# Designing a nanobody against an HxlR-type helix-turn-helix protein

Target sequence: MTYQPKRAPLEPCPVEEVLSIIGGKWKARILLLTSLGHETFSALGKMLPDAPDQVLATQLKALVDDGMLTKSAPTSVNGAGARYALTTDGQSMMTLLDSISDWGMARLEAKGHGWIPPGEKAA

Starting nanobody: QVQLVESGGALVQPGGSLRLSCAASGFISSDATTRWYRQAPGKEREWVAGMLPQLGMYSYEDSVKGRFTISRDDARNTVYLQMNSLKPEDTAVYYCNVRSDDDYWGQGTQVTVSS

The target is an HTH hxlR-type domain-containing protein from Alphaproteobacteria, possibly just one domain of it. The nanobody sits against the target's helical stretches around Leu32–Leu36 and Thr95–Asp98, and the loops holding Gly37–Glu39 and Pro118–Glu120. Numbering runs sequentially along each chain and follows no antibody scheme.

None of these binders has been made or tested, so every structure and binding effect is a computed prediction.

## 1. What does D31L do in CDR1?

Prediction: The variant ranks about level with the starting design, which stays. The binder's Asp31 hydrogen-bonds to target Thr95. Leucine gives up that bond but lies against target Thr95 and Asp98, apparently an even trade.

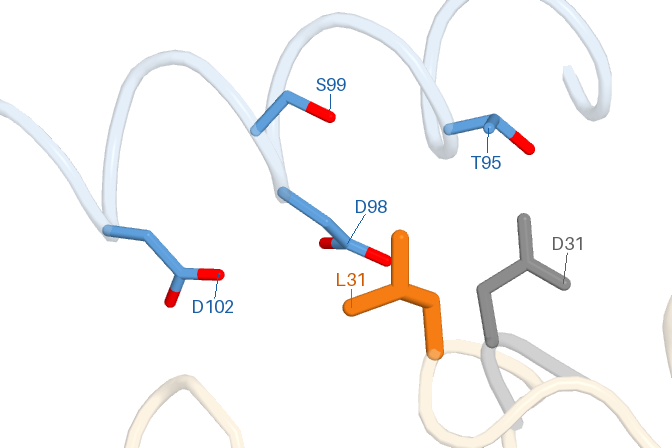
D31L is shown near target Thr95 and Asp98, with the old side chain gray, the new one orange and target residues blue. Dashes in these pictures mark polar contacts in a single prediction; only those that persist from model to model count as bonds in the text.

## 2. How do L55G in CDR2 and S100T in CDR3 fare together?

Prediction: The pair scores below the starting design and is dropped. The binder's Leu55 grazes target Leu32, Trp115 and their neighbors, while its Ser100 brushes target Gln91. The variant cannot be placed reliably on the target. Removing leucine's hydrophobic side chain may be the cost, but the replacements are not separated.

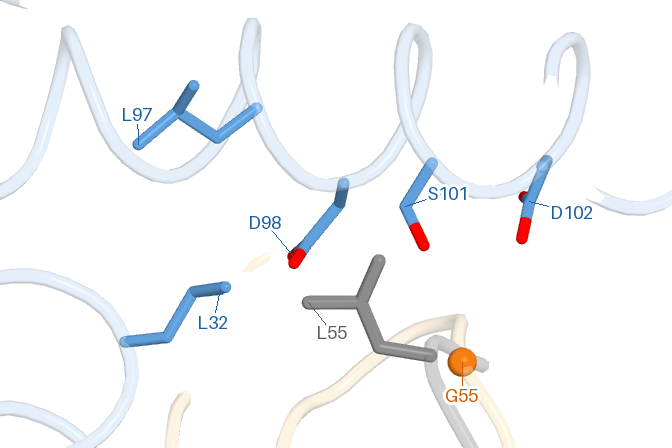
L55G is shown near target Leu32, Leu97, Asp98 and Ser101.

## 3. What follows from T33Q in CDR1?

Prediction: Computed binding is essentially unchanged, and the starting design stays. The binder's Thr33 hydrogen-bonds to target Ser35. The longer glutamine touches that serine without the bond, which therefore seems dispensable.

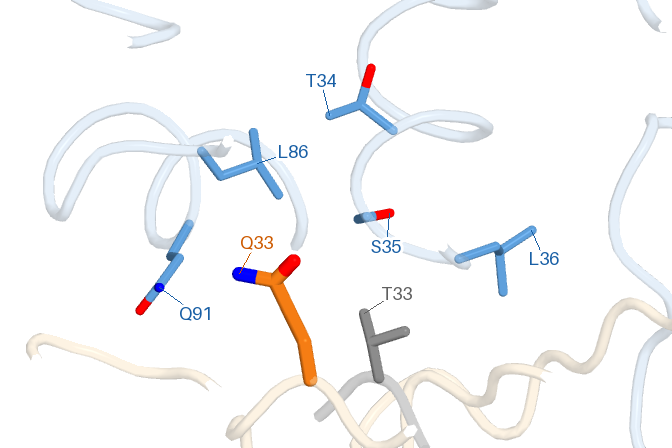
T33Q is shown beside target Thr34, Ser35 and Leu36.

## 4. What happens with D31N in CDR1?

Prediction: This replacement is predicted to strengthen binding and gives the best design so far. The binder's hydrogen bond moves from target Thr95 to Asp98, and its Asp62 gains a salt bridge to target Lys46. Asparagine keeps aspartate's size, sheds its charge and can donate a hydrogen bond, which plausibly suits an acidic neighbor. Losing the charge is probably not enough, since leucine brought no gain.

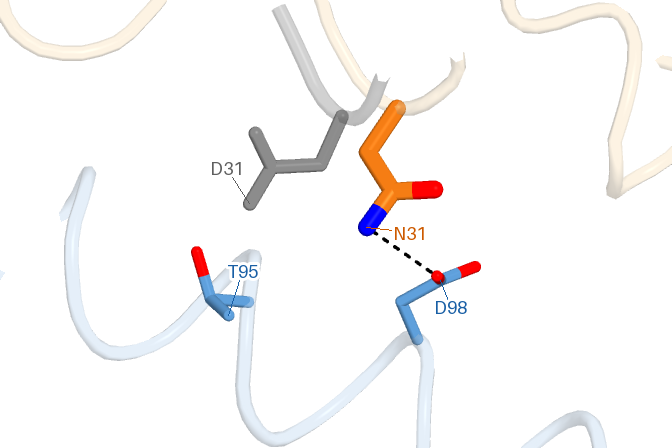
D31N is shown with target Thr95 and Asp98.

## 5. What comes of R35S in CDR1 with G56N in CDR2?

Prediction: The variant ranks lower than the best design so far and is set aside. The binder's Arg35 forms a salt bridge with target Glu39, which short, neutral serine cannot replace. Binder position 56 only skims target Pro117 and Glu120 with either residue, though nearby Tyr58 loses its backbone bond to that glutamate. The missing salt bridge is a likely factor, but either replacement could contribute.

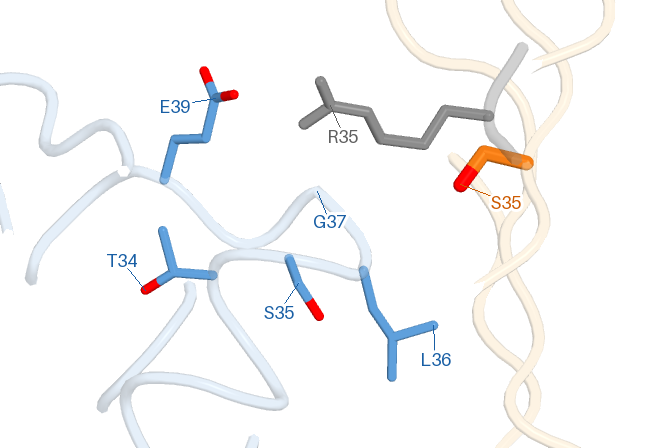
R35S is shown near target Thr34, Ser35 and Glu39.

## 6. How does L55F in CDR2 affect binding?

Prediction: The variant scores above the D31N design and becomes the best design so far. The binder's Leu55 rests on target Leu32 and Ser101. Phenylalanine keeps these contacts and a backbone hydrogen bond to target Trp115, and also reaches Leu97 and Asp98. The broad ring probably fills this partly hydrophobic patch more completely.

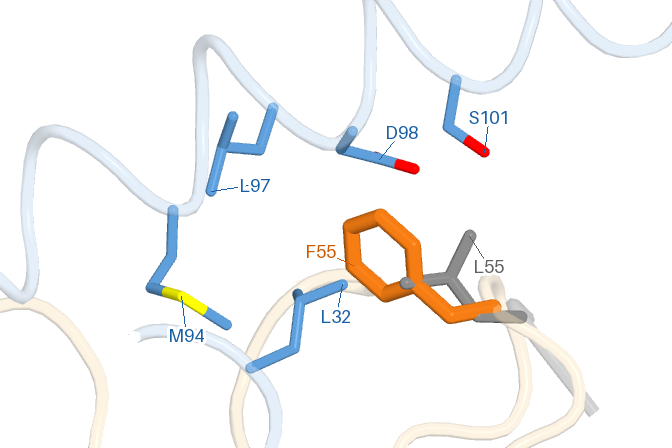
L55F is shown among target Leu32, Met94, Leu97, Asp98 and Ser101.

## 7. What does S100G do in CDR3?

Prediction: The ranking hardly moves, so the replacement is not kept. Serine and glycine alike only brush target Gln91. The binder's Arg99 loses a hydrogen bond to the backbone of target Thr87 at no evident cost.

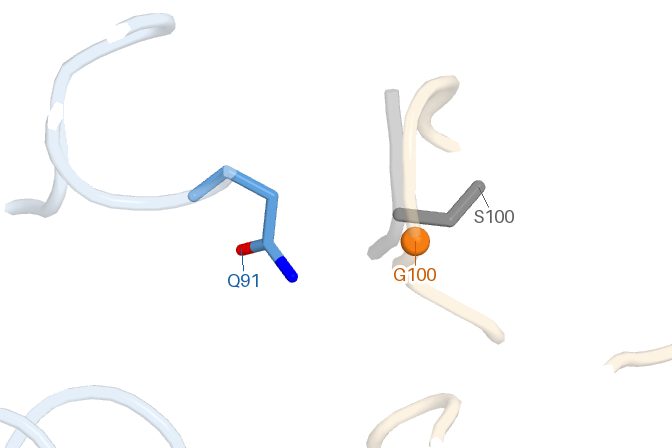
S100G is shown near target Gln91.

## 8. What about S100A at the same position?

Prediction: The variant ties with the best design so far, which stays. Alanine makes the same glancing contact with target Gln91, suggesting that the binder's serine hydroxyl contributes little.

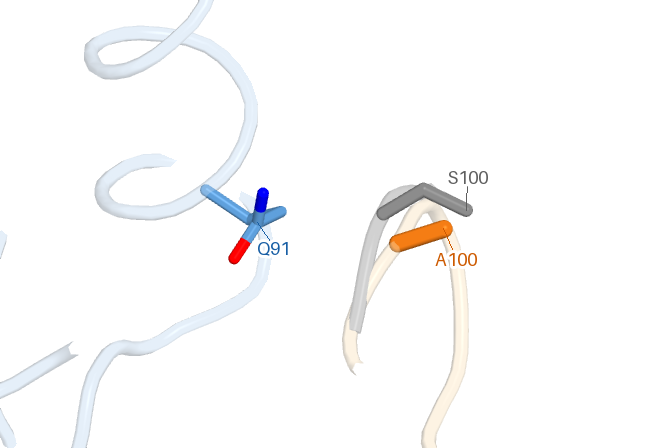
S100A is shown near target Gln91.

## 9. What follows from N31G in CDR1?

Prediction: Modelled binding stays about the same, and asparagine is retained. In the best design so far, the binder's Asn31 hydrogen-bonds to target Thr95 and touches Asp98. Glycine instead bonds through its backbone to target Gln91, while binder Ser30 bonds to Asp98. These new bonds may compensate, so a small, uncharged residue could matter more here than any particular bond.

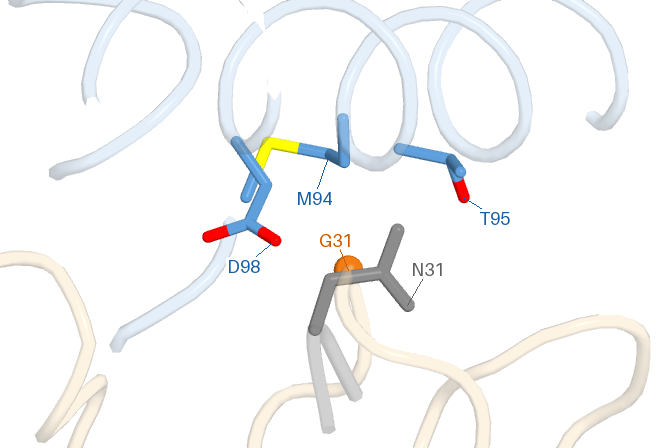
N31G is shown near target Met94, Thr95 and Asp98.

## 10. How do T33A in CDR1 and R99Y in CDR3 fare together?

Prediction: The pair is predicted to strengthen binding, and both enter the best design so far. The binder's Ala33 still touches target Ser35, without threonine's hydrogen bond. Its Arg99 bonds to the backbone of target Leu86 and Thr87 and rests on Gln91; tyrosine keeps the Leu86 bond and settles against Ser35 and Leu86. The smaller alanine may leave room for the ring, but neither replacement can be credited alone.

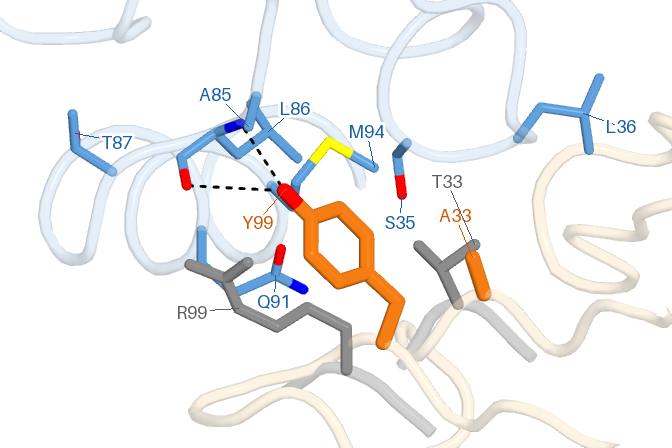
R99Y and T33A are shown near target Ser35, Leu36, Leu86 and Gln91.

## 11. What comes of R35S in CDR1 with M57W in CDR2?

Prediction: The variant scores far below the best design so far and is discarded. No dependable binding position emerges for it. Serine removes the binder arginine's bonds to target Glu39 and the Thr34–Ser35 backbone. Bulky tryptophan may also crowd the space that binder Met57 occupies among target Leu32, Leu33, Leu36, Pro117 and Pro118. Their shares of the loss are unknown.

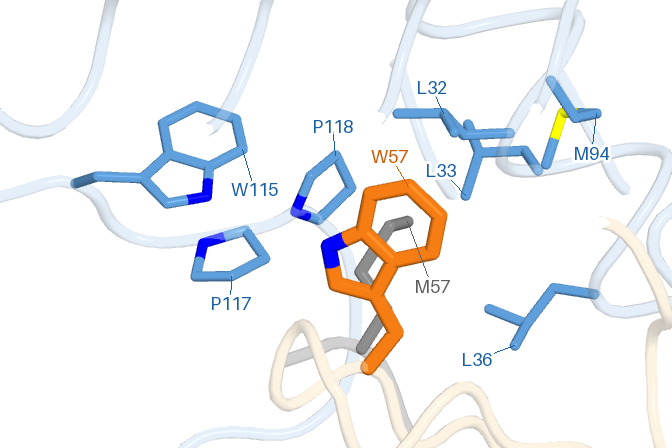
M57W, overlaid on the earlier design's pose, is shown among target Leu32, Leu33, Leu36, Pro117 and Pro118.

## 12. What does D102G do in CDR3?

Prediction: Expected binding is much the same, and aspartate stays. Neither residue makes lasting contact with the target, which probably explains the indifference.

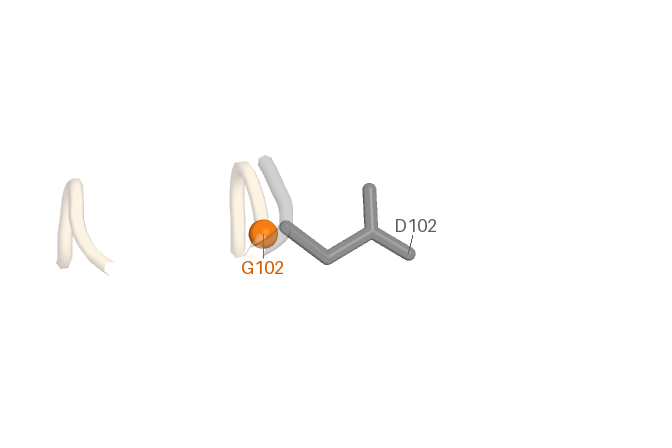
D102G is shown with no target residue close enough to be drawn.

## 13. How does Y99K in CDR3 affect binding?

Prediction: The variant ranks about level with the best design so far, so tyrosine stays. Lysine only grazes target Leu86 and Gln91, giving up the ring's contact with Ser35 and its bond to the Leu86 backbone. The contacts do not explain the tie, which cautions against crediting the earlier gain to tyrosine alone.

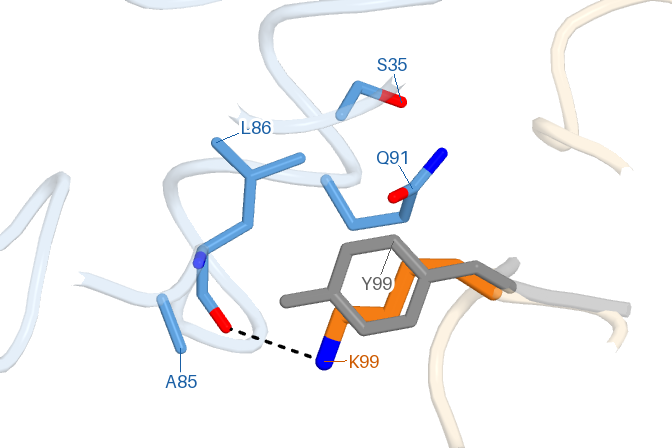
Y99K is shown near target Ser35, Leu86 and Gln91.

## 14. What happens with Q54N in CDR2?

Prediction: There is no clear change in rank, and glutamine is retained. The binder's Gln54 hydrogen-bonds to target Asp98, which the shorter asparagine scarcely reaches. The bond may be worth little, or new contacts with target Lys121 and Ala123 elsewhere may offset its loss.

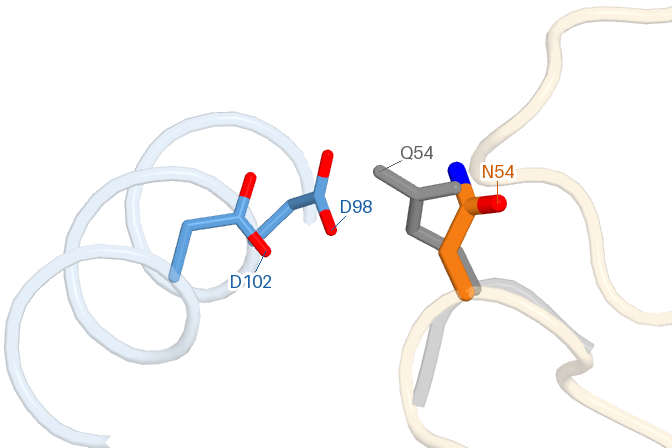
Q54N is shown near target Asp98 and Asp102.

## 15. What about Q54S at the same position?

Prediction: This variant scores alongside the best design so far and is not adopted. Serine's hydroxyl preserves the hydrogen bond to target Asp98 with less surface contact. The position seems to accept several polar side chains, bonded or not.

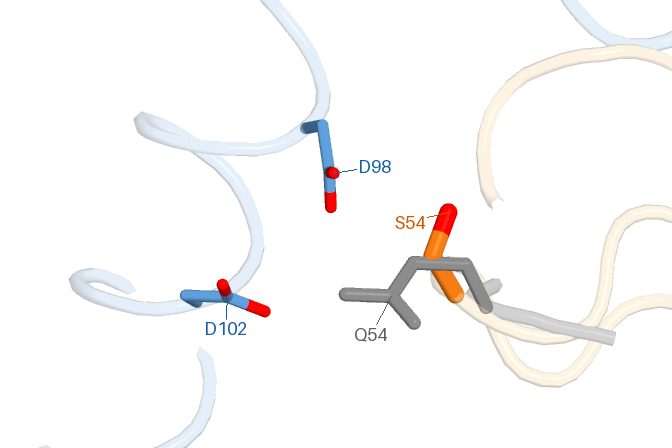
Q54S is shown near target Asp98 and Asp102.

## 16. What follows from M57F in CDR2?

Prediction: This replacement is predicted to weaken binding, so methionine stays. Phenylalanine keeps most of methionine's hydrophobic neighbors but trades target Leu33 for Trp115, and binder Ser59 no longer rests on target His38. A rigid ring may fit this pocket less well than a flexible chain.

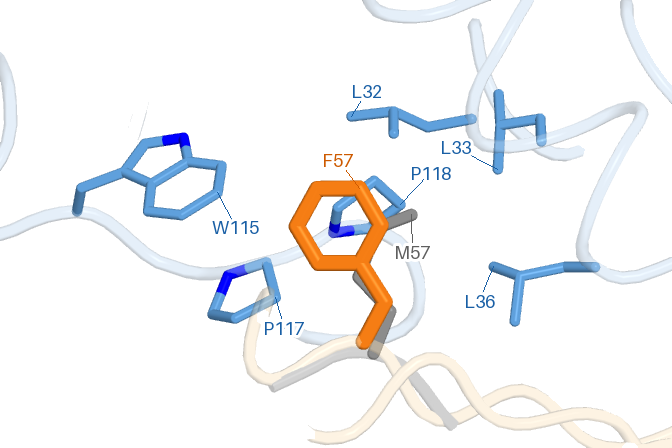
M57F is shown among target Leu32, Leu33, Leu36, Trp115, Pro117 and Pro118.

## 17. How do L52F in CDR2 and Y99F in CDR3 fare together?

Prediction: The variant ranks far lower than the best design so far, and neither replacement is kept. The binder's Leu52 nestles against target Leu32, Leu36 and Met94; phenylalanine leaves both leucines and touches Ser35 and Met94. Binder Phe99 lacks tyrosine's hydroxyl and loses the bond to target Leu86, lying along Leu86, Thr87 and Gln91. Since Lys99 lost that bond harmlessly, position 52 is the likelier cause, though it is not tried alone.

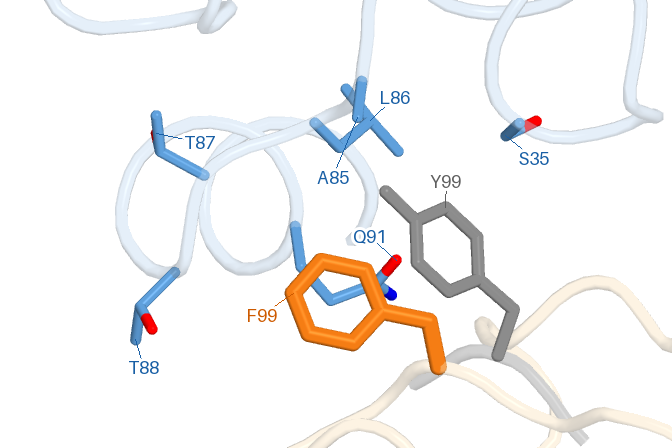
Y99F is shown near target Ser35, Leu86, Thr87 and Gln91.

## 18. What does R35L do in CDR1?

Prediction: Computed binding weakens sharply, and arginine stays. Leucine touches target Leu36 but can form neither the salt bridge to Glu39 nor the hydrogen bonds to the Thr34–Ser35 backbone. This lone replacement points to arginine's long, charged side chain as an anchor, consistent with both R35S variants.

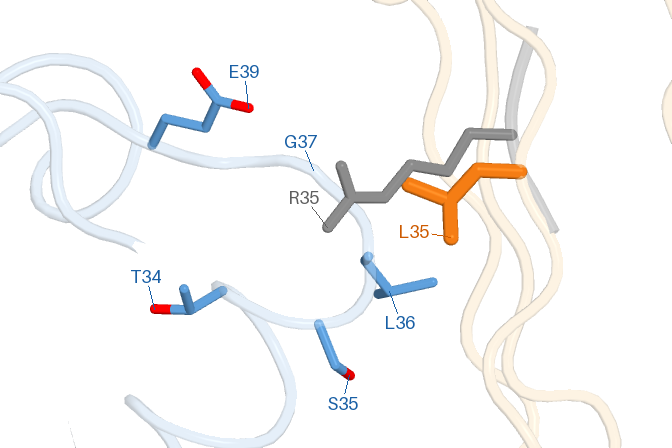
R35L is shown near target Thr34, Ser35, Leu36 and Glu39.

## 19. How does M57L in CDR2 affect binding?

Prediction: The variant ranks about the same as the best design so far, which is kept. Leucine trades target Leu33 for Trp115 and touches the same residues as phenylalanine did, so contacts alone cannot explain their different outcomes. The pocket may simply prefer a medium-sized, nonaromatic side chain.

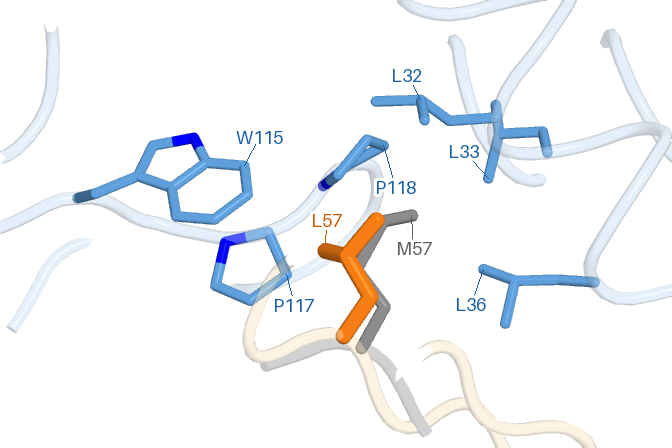
M57L is shown among target Leu32, Leu33, Leu36, Trp115, Pro117 and Pro118.

## What does this target want from a binder?

The best design overall carries D31N, T33A, L55F and R99Y. It ranks far higher than the start, with moderate confidence in its predicted interface.

Final nanobody: QVQLVESGGALVQPGGSLRLSCAASGFISSNAATRWYRQAPGKEREWVAGMLPQFGMYSYEDSVKGRFTISRDDARNTVYLQMNSLKPEDTAVYYCNVYSDDDYWGQGTQVTVSS

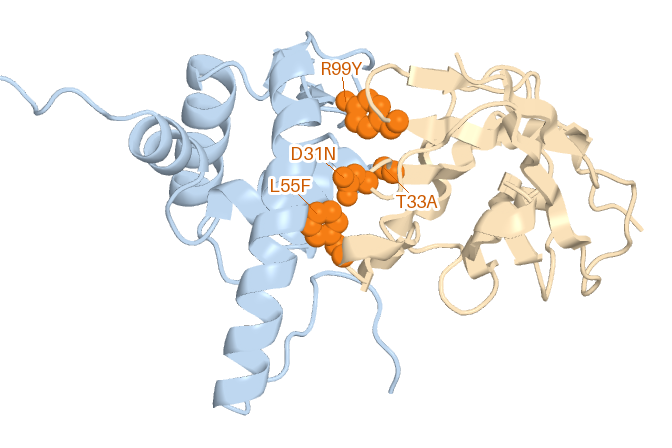
The final complex shows the target in pale blue, the binder in pale orange and side chains that differ from the start as orange spheres.

The predictions favor arginine at binder position 35, pairing with target Glu39 and the nearby backbone. They also favor a fitted hydrophobic cluster around target Leu32: binder Leu52, an aromatic Phe55 reaching target Leu97, and methionine or leucine at 57. Binder Trp47, Tyr58 and Ser59 add hydrogen bonds, but their importance is not probed.

Near target Asp98, small, uncharged asparagine or glycine does best at binder position 31. Binder Ala33 and Tyr99 are favored as a pair, although lysine serves about as well at 99. Binder position 54 tolerates several polar residues, 100 accepts glycine or alanine, and 102 accepts glycine.

The predictions argue against replacing binder Arg35 or placing an aromatic ring at 57. Phenylalanine at 52 and glycine at 55 are also suspect, though each appears only alongside another replacement.